# Reading the interface between a minibinder and a RidA family protein

The surface covered by the binder is mostly helical, with exposed hydrophobic side chains bordered by aspartates and glutamates. It belongs to the target, a RidA family protein from Streptomyces, and an 80-residue minibinder lays its four-stranded sheet across it. All structures and outcomes described here are computed predictions, plausible but untested by experiment.

Target sequence: MSSDAVRRISSGGPYEDAIGYSRAVRLPNGLVLVSGCTAADGGGPYDQAVAAFGVAFDALAQAGLGPEHVVRTRMYITHARDVDDVGRAHKELFDAVRPAASMIIVSGFVDPGMVVEVEVEAFGPVGEESA

Starting binder sequence: RLEGIKNPKARRFAELIVKYLEEEGIDYKVSFSEKHVVISASDGSLVIFALKGDDVELKYVYAKSKKLHEFILRAIEEVR

Computed backbone of the complex, before any changes:
Amino acid sequence: MSSDAVRRISSGGPYEDAIGYSRAVRLPNGLVLVSGCTAADGGGPYDQAVAAFGVAFDALAQAGLGPEHVVRTRMYITHARDVDDVGRAHKELFDAVRPAASMIIVSGFVDPGMVVEVEVEAFGPVGEESA
Amino acid sequence: RLEGIKNPKARRFAELIVKYLEEEGIDYKVSFSEKHVVISASDGSLVIFALKGDDVELKYVYAKSKKLHEFILRAIEEVR
């Protein structure tokens, strides 16, 4: 087994063990995939998007990456009327980065109080393995 | 312009960060709501903090320089 194997990152959330997933995984080629993030802080769609991306950024930091490494975002929303608020949050966070992005309307999330969930994919340098 | 941030501690914290960025010649944008402030800088730095009642909670810091990172950490302690 190579030291370049897939790295699995945990945030300690209760669903990771219950469903069998990681907060994020880092592939040997430098790709990092972050699982869907929501934030339980409440608030409207703008605030939920900002908070959810913050959770994703914390996961990226554990993989040694930051917002500048983000190459793909997906924003899942439950109401079409929230497109502008969530899009505004995305622009504020990513205008300097300009990742590939999708915004998709879905019927709902596991927690009915959530109106936004986000996914992030990032790409960064391979071989920086010191702590 | 930061007058729109209703929480006084959050407004003060944002003012401290913005002043630092201006003194360093770093362009920035500030966006806010009733619950969050987002400061994005042209160098790629990003600060997110939440308004919690009368208090503030630092949610995320990505500072492109060690100096900025240390300044942000001192500034949040100053406003608490």

At the start, binder Val38, Leu46, Ile48 and Tyr60 cover a patch formed by target Val50, Phe57, Pro67 and Leu93. Around it, binder Ser33 and His36 hydrogen-bond to target Asp47, binder Tyr62 and Lys64 engage target Glu68, and binder Lys29 and Lys59 form salt bridges with target Asp95 and Asp41, respectively. Each variant is built on, and compared with, the best design so far, called the current lead.

## 1. Y60W

What would you expect from Y60W, on the binder's fourth strand? Expect weaker binding, so the starting design stays. Tyrosine rests on target Phe57 and Pro67, and tryptophan keeps both while also reaching Asp58 and Ala61. The contacts do not explain the loss, but they show that wider coverage need not help.

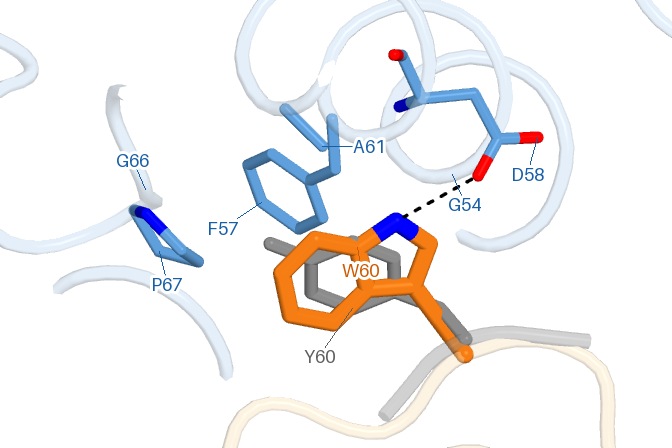
Y60W, with the old side chain in gray, the new one in orange, and target residues including Phe57, Asp58, Ala61 and Pro67 in blue. Dashes in these pictures mark polar contacts in a single prediction; the text counts only contacts that most of the models share.

## 2. V38I

Does V38I, on the second strand, bring stronger binding than that of the current lead? Yes, stronger binding is predicted, and the substitution is kept. Both side chains touch target Val50 and Leu93. Isoleucine is one carbon larger and may fill the space between them more snugly in this version of the binder.

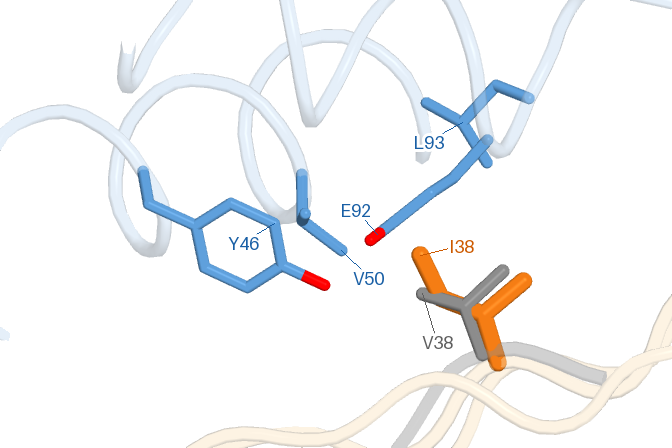
V38I beside target Tyr46, Val50, Glu92 and Leu93.

## 3. S40R

Would the S40R variant outcompete the current lead for the target? Plausibly not: they are modelled as evenly matched, and serine stays. On the second strand, Ser40 grazes target Glu92, whereas arginine hydrogen-bonds to its backbone. Binder Lys35 meanwhile loses contact with target Gly42, and no net benefit emerges.

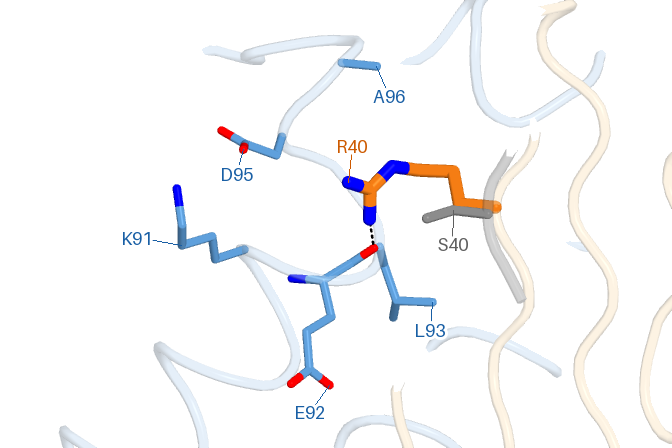
S40R near target Lys91, Glu92 and Asp95.

## 4. G44F

What should happen if G44F is applied to the third strand? Expect stronger binding; this variant becomes the current lead. Glycine has no lasting contact with the target, while phenylalanine lies against target Glu68, Ala96 and Val97. Binder Lys64 also settles against that glutamate. The ring probably helps by burying nonpolar surface that glycine leaves uncovered.

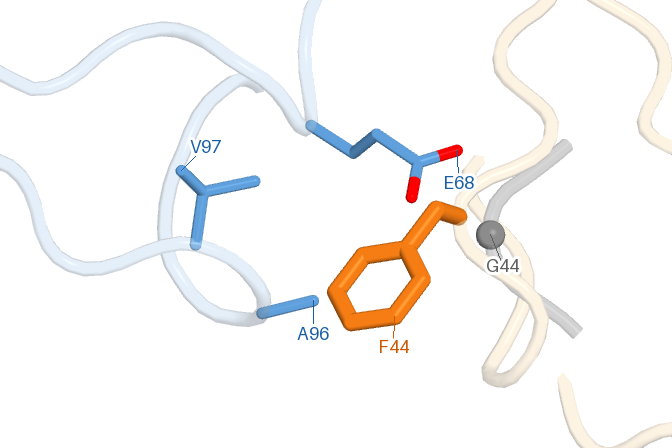
G44F with target Glu68, Ala96 and Val97.

## 5. I38T/L46I/Y62E

Does I38T/L46I/Y62E, spanning strands two to four, strengthen binding? No, predicted binding weakens sharply, and the variant is dropped. It cannot be placed reliably on the target, so only the old contacts offer clues.

Threonine brings a hydroxyl to a position facing target Val50 and Leu93, and isoleucine alters the branching near target Phe57. Glutamate replaces a ring bonded to target Glu68, inviting repulsion. Any of these could contribute.

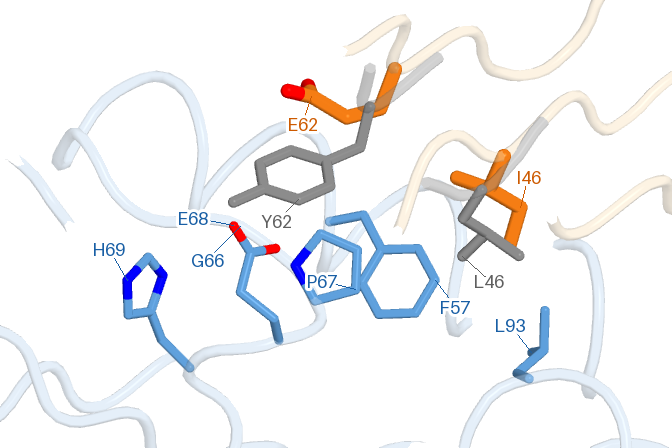
Y62E and L46I with target Phe57, Pro67, Glu68 and Leu93.

## 6. I38W

Would the I38W variant outcompete the current lead? No, it is predicted to lose by a wide margin, and isoleucine stays. Binder Ile38 fits against target Val50 and Leu93, but with tryptophan no dependable bound arrangement emerges. The indole is probably too bulky for this spot.

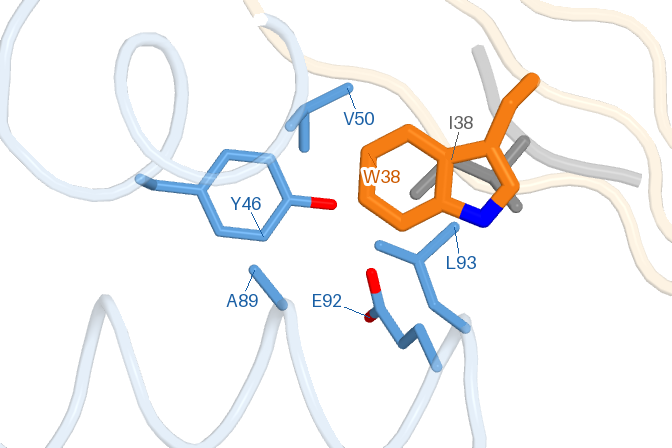
I38W among target Tyr46, Val50, Ala89, Glu92 and Leu93.

## 7. S40R

What would you expect from S40R now that the binder carries Phe44? Expect roughly unchanged binding, so the current lead stands. Arginine again turns a glancing contact with target Glu92 into a hydrogen bond to its backbone. That bond may do little more than replace one made with water.

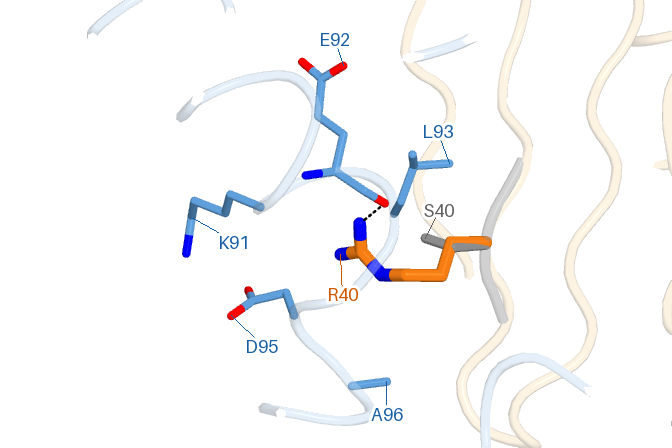
S40R alongside target Glu92, Leu93, Asp95 and Ala96.

## 8. L73K

Does L73K, in the binder's second helix, improve binding? No, predicted binding about matches that of the current lead, which is retained. Neither leucine nor lysine makes steady contact with the target from here. A hydrogen bond appears between binder Ser31 and target Glu92, without evident benefit.

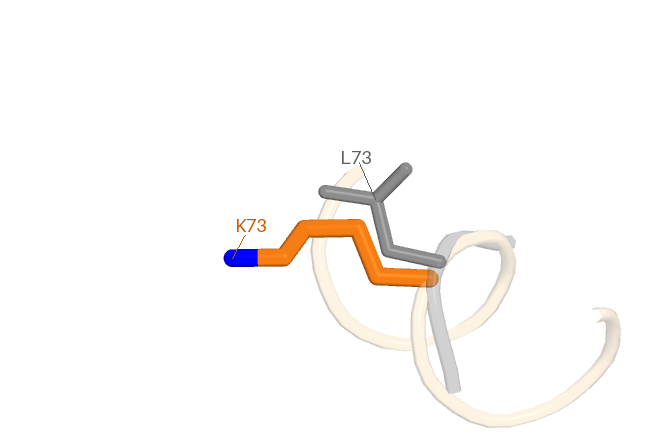
L73K, with no target residue near enough to be drawn.

## 9. I38V/F44G/K66R

Would the I38V/F44G/K66R variant beat the current lead to the target? No, it is predicted to fall far behind and is discarded. Binder Val38 keeps target Val50 but loses Leu93, and glycine gives up the ring's contacts with target Glu68, Ala96 and Val97. Binder position 66, in the second helix, has no steady partner either way. Undoing both earlier gains is the likely cause, though the shares cannot be separated.

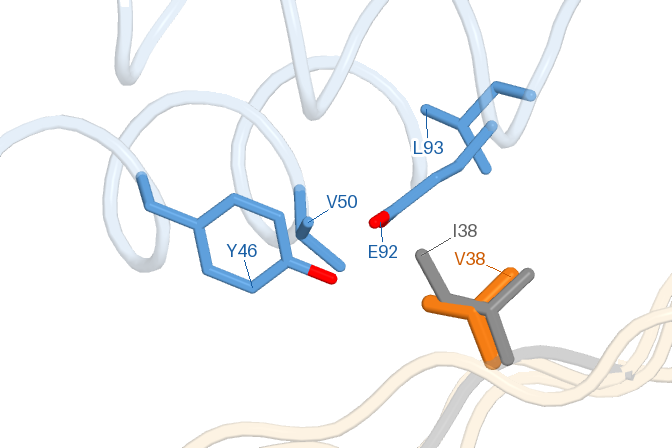
I38V facing target Tyr46, Val50, Glu92 and Leu93.

## 10. H36Y/L46V/Y60S

What would you expect from H36Y/L46V/Y60S, across strands two to four? Expect little change in binding; none of the three is carried forward. Binder Tyr36 loses histidine's hydrogen bond to target Asp47 but touches Asp47, Val50 and now Ala51. Binder Val46 keeps target Pro67 while losing Phe57 and Leu93, and binder Ser60 only skims the surface.

Elsewhere, binder Ser31 and Ser40 gain hydrogen bonds to target Glu92, and binder Lys35 gains one to the backbone of target Asp41. These additions may offset the lost packing.

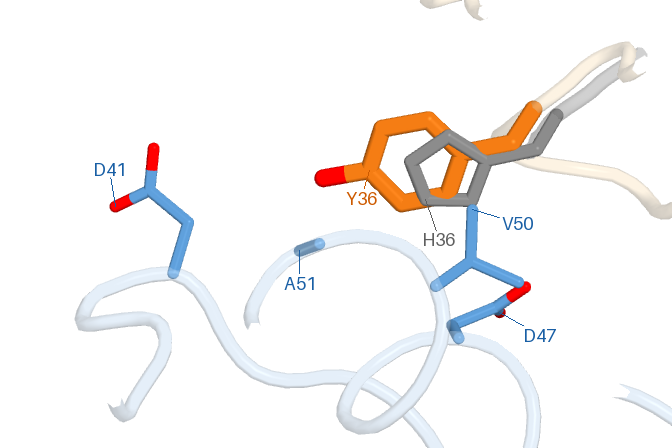
H36Y with target Asp41, Asp47, Val50 and Ala51.

## 11. Y62T

Does Y62T, on the fourth strand, give stronger binding? No, computed binding is much weaker, and tyrosine stays. Its ring lies along target Gly66, Pro67 and Glu68, with a hydrogen bond to the glutamate. Threonine merely brushes Pro67, and binder Lys64 stops packing against target Glu68. The short side chain seems unable to span this patch.

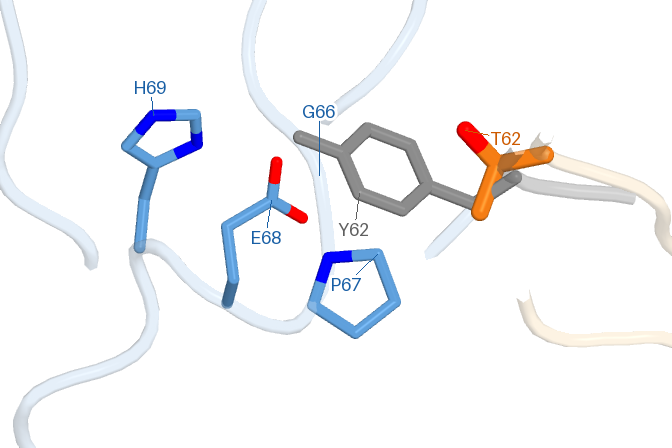
Y62T beside target Gly66, Pro67, Glu68 and His69.

## 12. Y62V

Would the Y62V variant outcompete the current lead? No, it is predicted to lose heavily and is set aside. Like threonine, valine hardly reaches target Pro67, and the packing of binder Lys64 against target Glu68 disappears. Since polar and nonpolar side chains of similar shape fare alike, the missing feature is probably tyrosine's reach, with its flat face and hydrogen bond.

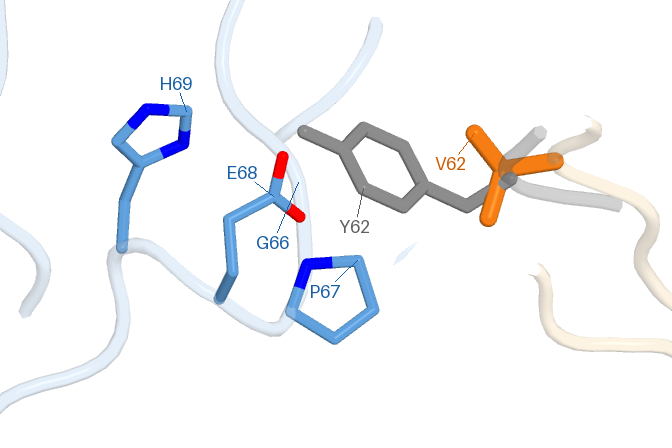
Y62V beside target Gly66, Pro67, Glu68 and His69.

## 13. K59R

What should follow from K59R, on the fourth strand? Expect stronger binding, and the substitution joins the current lead. By this stage, binder Lys59 only grazes target Asp58. Arginine forms a salt bridge with that aspartate, lies against target Gly54 and hydrogen-bonds to its backbone. The flat guanidinium group plausibly suits a helix where glycine leaves the backbone exposed beside an acid.

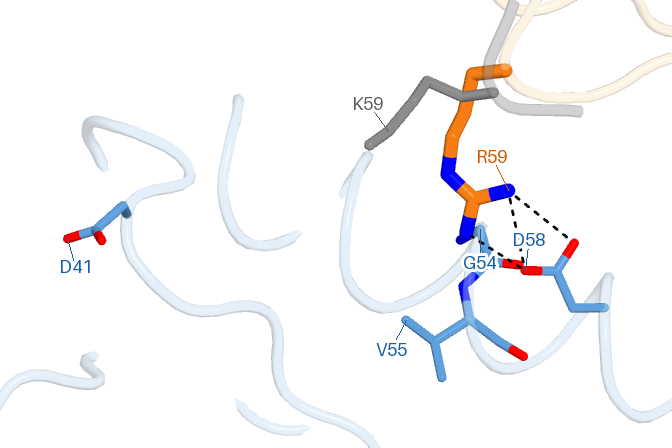
K59R with target Asp41, Gly54, Val55 and Asp58.

## 14. H36K

Does H36K, on the second strand, tighten binding? No, modelled binding weakens greatly, so histidine remains. Lysine trades the hydrogen bond and packing at target Asp47 for a salt bridge with Asp41, while touching Val50 and Ala51. Binder Arg59 also loses its hold on target Gly54 and Asp58. The new charge pair apparently cannot repay losses at both sites.

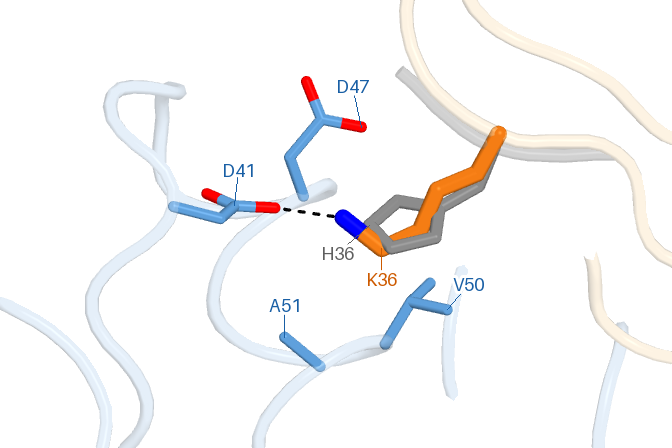
H36K among target Asp41, Asp47, Val50 and Ala51.

## 15. F32D/Y60I/Y62N

Would the F32D/Y60I/Y62N variant displace the current lead? No, it is predicted to bind far more weakly, with no trustworthy placement, and is dropped. It removes both tyrosines that rest on target Pro67. Binder Phe32, on the first strand, has no steady target contact, but a charge there might disturb the fold. No single substitution can be assigned the loss.

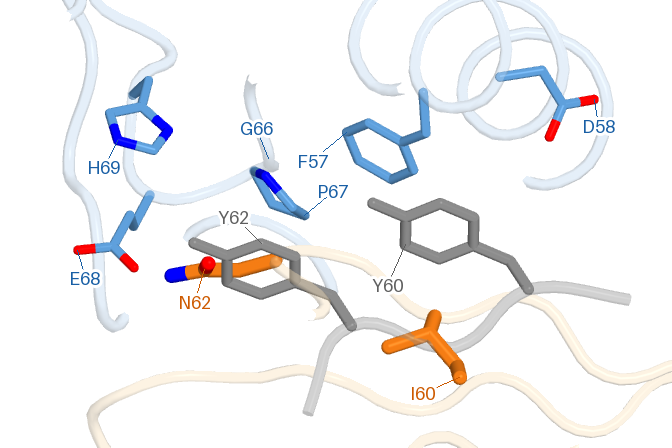
Y62N and Y60I, overlaid on the earlier design's pose, near target Phe57, Pro67 and Glu68.

## 16. S31G/A41M/V61L

What would you expect from S31G/A41M/V61L, on strands one, two and four? Expect stronger binding; all three are carried forward. Glycine gives up serine's hydrogen bond to target Glu92, while binder Ile38 gains contact with that glutamate. Methionine only brushes target Ala96, and binder position 61 still has no steady partner. The contacts do not clearly explain the gain, which belongs to the set as a whole.

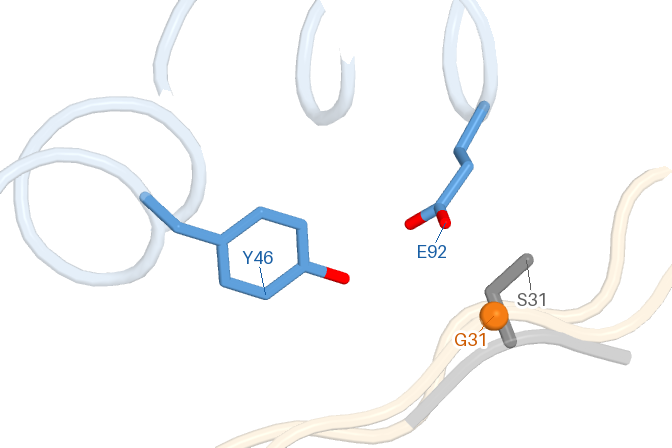
S31G near target Tyr46 and Glu92.

## 17. K35N/R59Y/Y62H

Does K35N/R59Y/Y62H bring stronger binding? No, predicted binding weakens, and the current lead stays. In a binder loop, Asn35 gains a hydrogen bond to target Asp47 but loses Gly43. Binder His62 preserves tyrosine's contacts. Binder Tyr59 touches target Ala51 and Gly54, moving its hydrogen bond to the Ala51 backbone, and binder Ile48 gains contact with target Val50. The lost salt bridge to target Asp58 is a plausible cause, though it is not isolated.

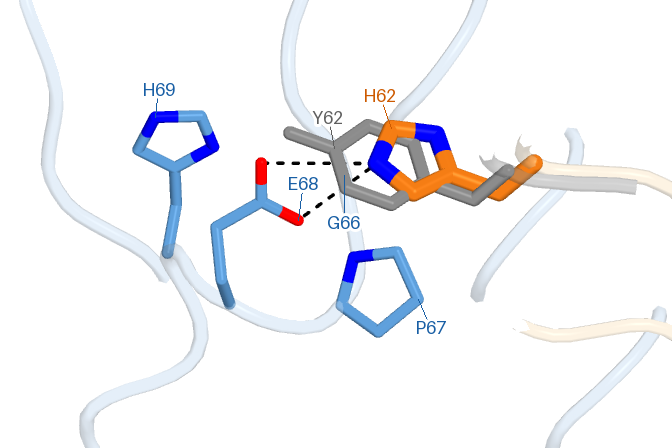
Y62H with target Gly66, Pro67, Glu68 and His69.

## 18. I38V

Would the I38V variant outcompete the current lead? Plausibly not: the predictions are about level, and isoleucine is retained. Valine now keeps the same target partners, Val50, Glu92 and Leu93. Binder Ser40 also bonds to the backbone of target Glu92, and binder Ile48 reaches target Val50. Isoleucine's earlier advantage thus seems to depend on the rest of the binder.

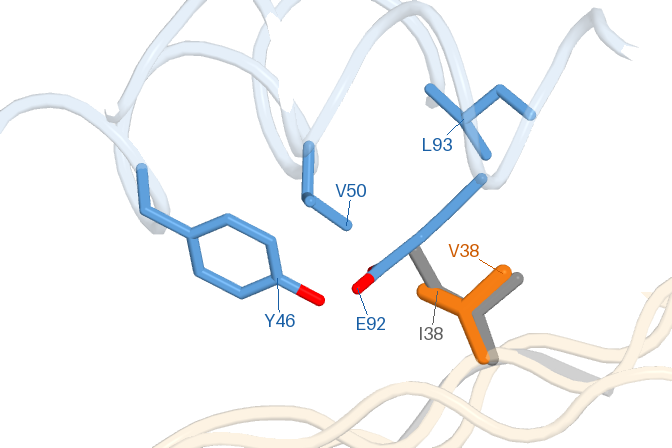
I38V beside target Tyr46, Val50, Glu92 and Leu93.

## The resulting design

The best design overall is variant 16, which carries S31G/V38I/A41M/G44F/K59R/V61L relative to the start. It is predicted to bind far better than the starting design, with a confidently modelled interface.

Final binder sequence: RLEGIKNPKARRFAELIVKYLEEEGIDYKVGFSEKHVIISMSDFSLVIFALKGDDVELRYLYAKSKKLHEFILRAIEEVR

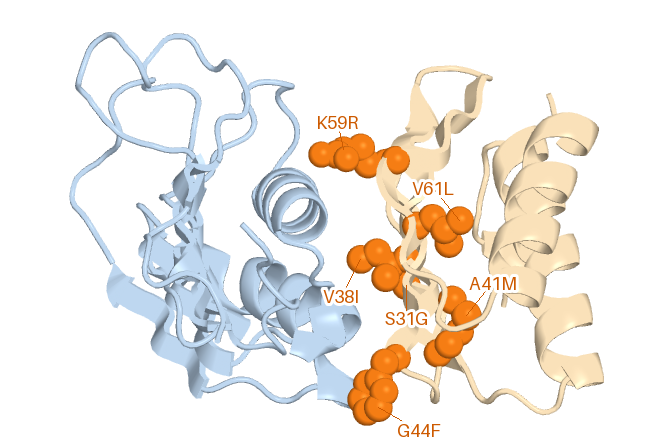
The whole final complex, with the target in pale blue, the binder in pale orange, and side chains that differ from the start as orange spheres.

## What this target wants from a binder

The predictions favor a hydrophobic center of modest size. Binder position 38 suits isoleucine, or in some settings valine, against target Val50 and Leu93. Binder Leu46, Ile48 and Tyr60 cover the area around target Phe57, although smaller residues at 46 and 60 are tolerated together with H36Y. Rings are favored at binder position 44, where phenylalanine reaches target Ala96 and Val97, and at 62, where tyrosine lies along target Gly66 to Glu68.

At the acidic border, the predictions favor well-placed polar partners: binder Arg59 for target Gly54 and Asp58, and binder His36, rather than lysine, for target Asp47. Binder Lys29, Ser33 and Lys64 also engage this border, but are never varied.

The predictions argue against tryptophan at binder positions 38 and 60, short branched residues at 62, and glycine at 44. They also caution against judging by one new contact, since an added hydrogen bond can bring no benefit and an added salt bridge can accompany larger losses elsewhere.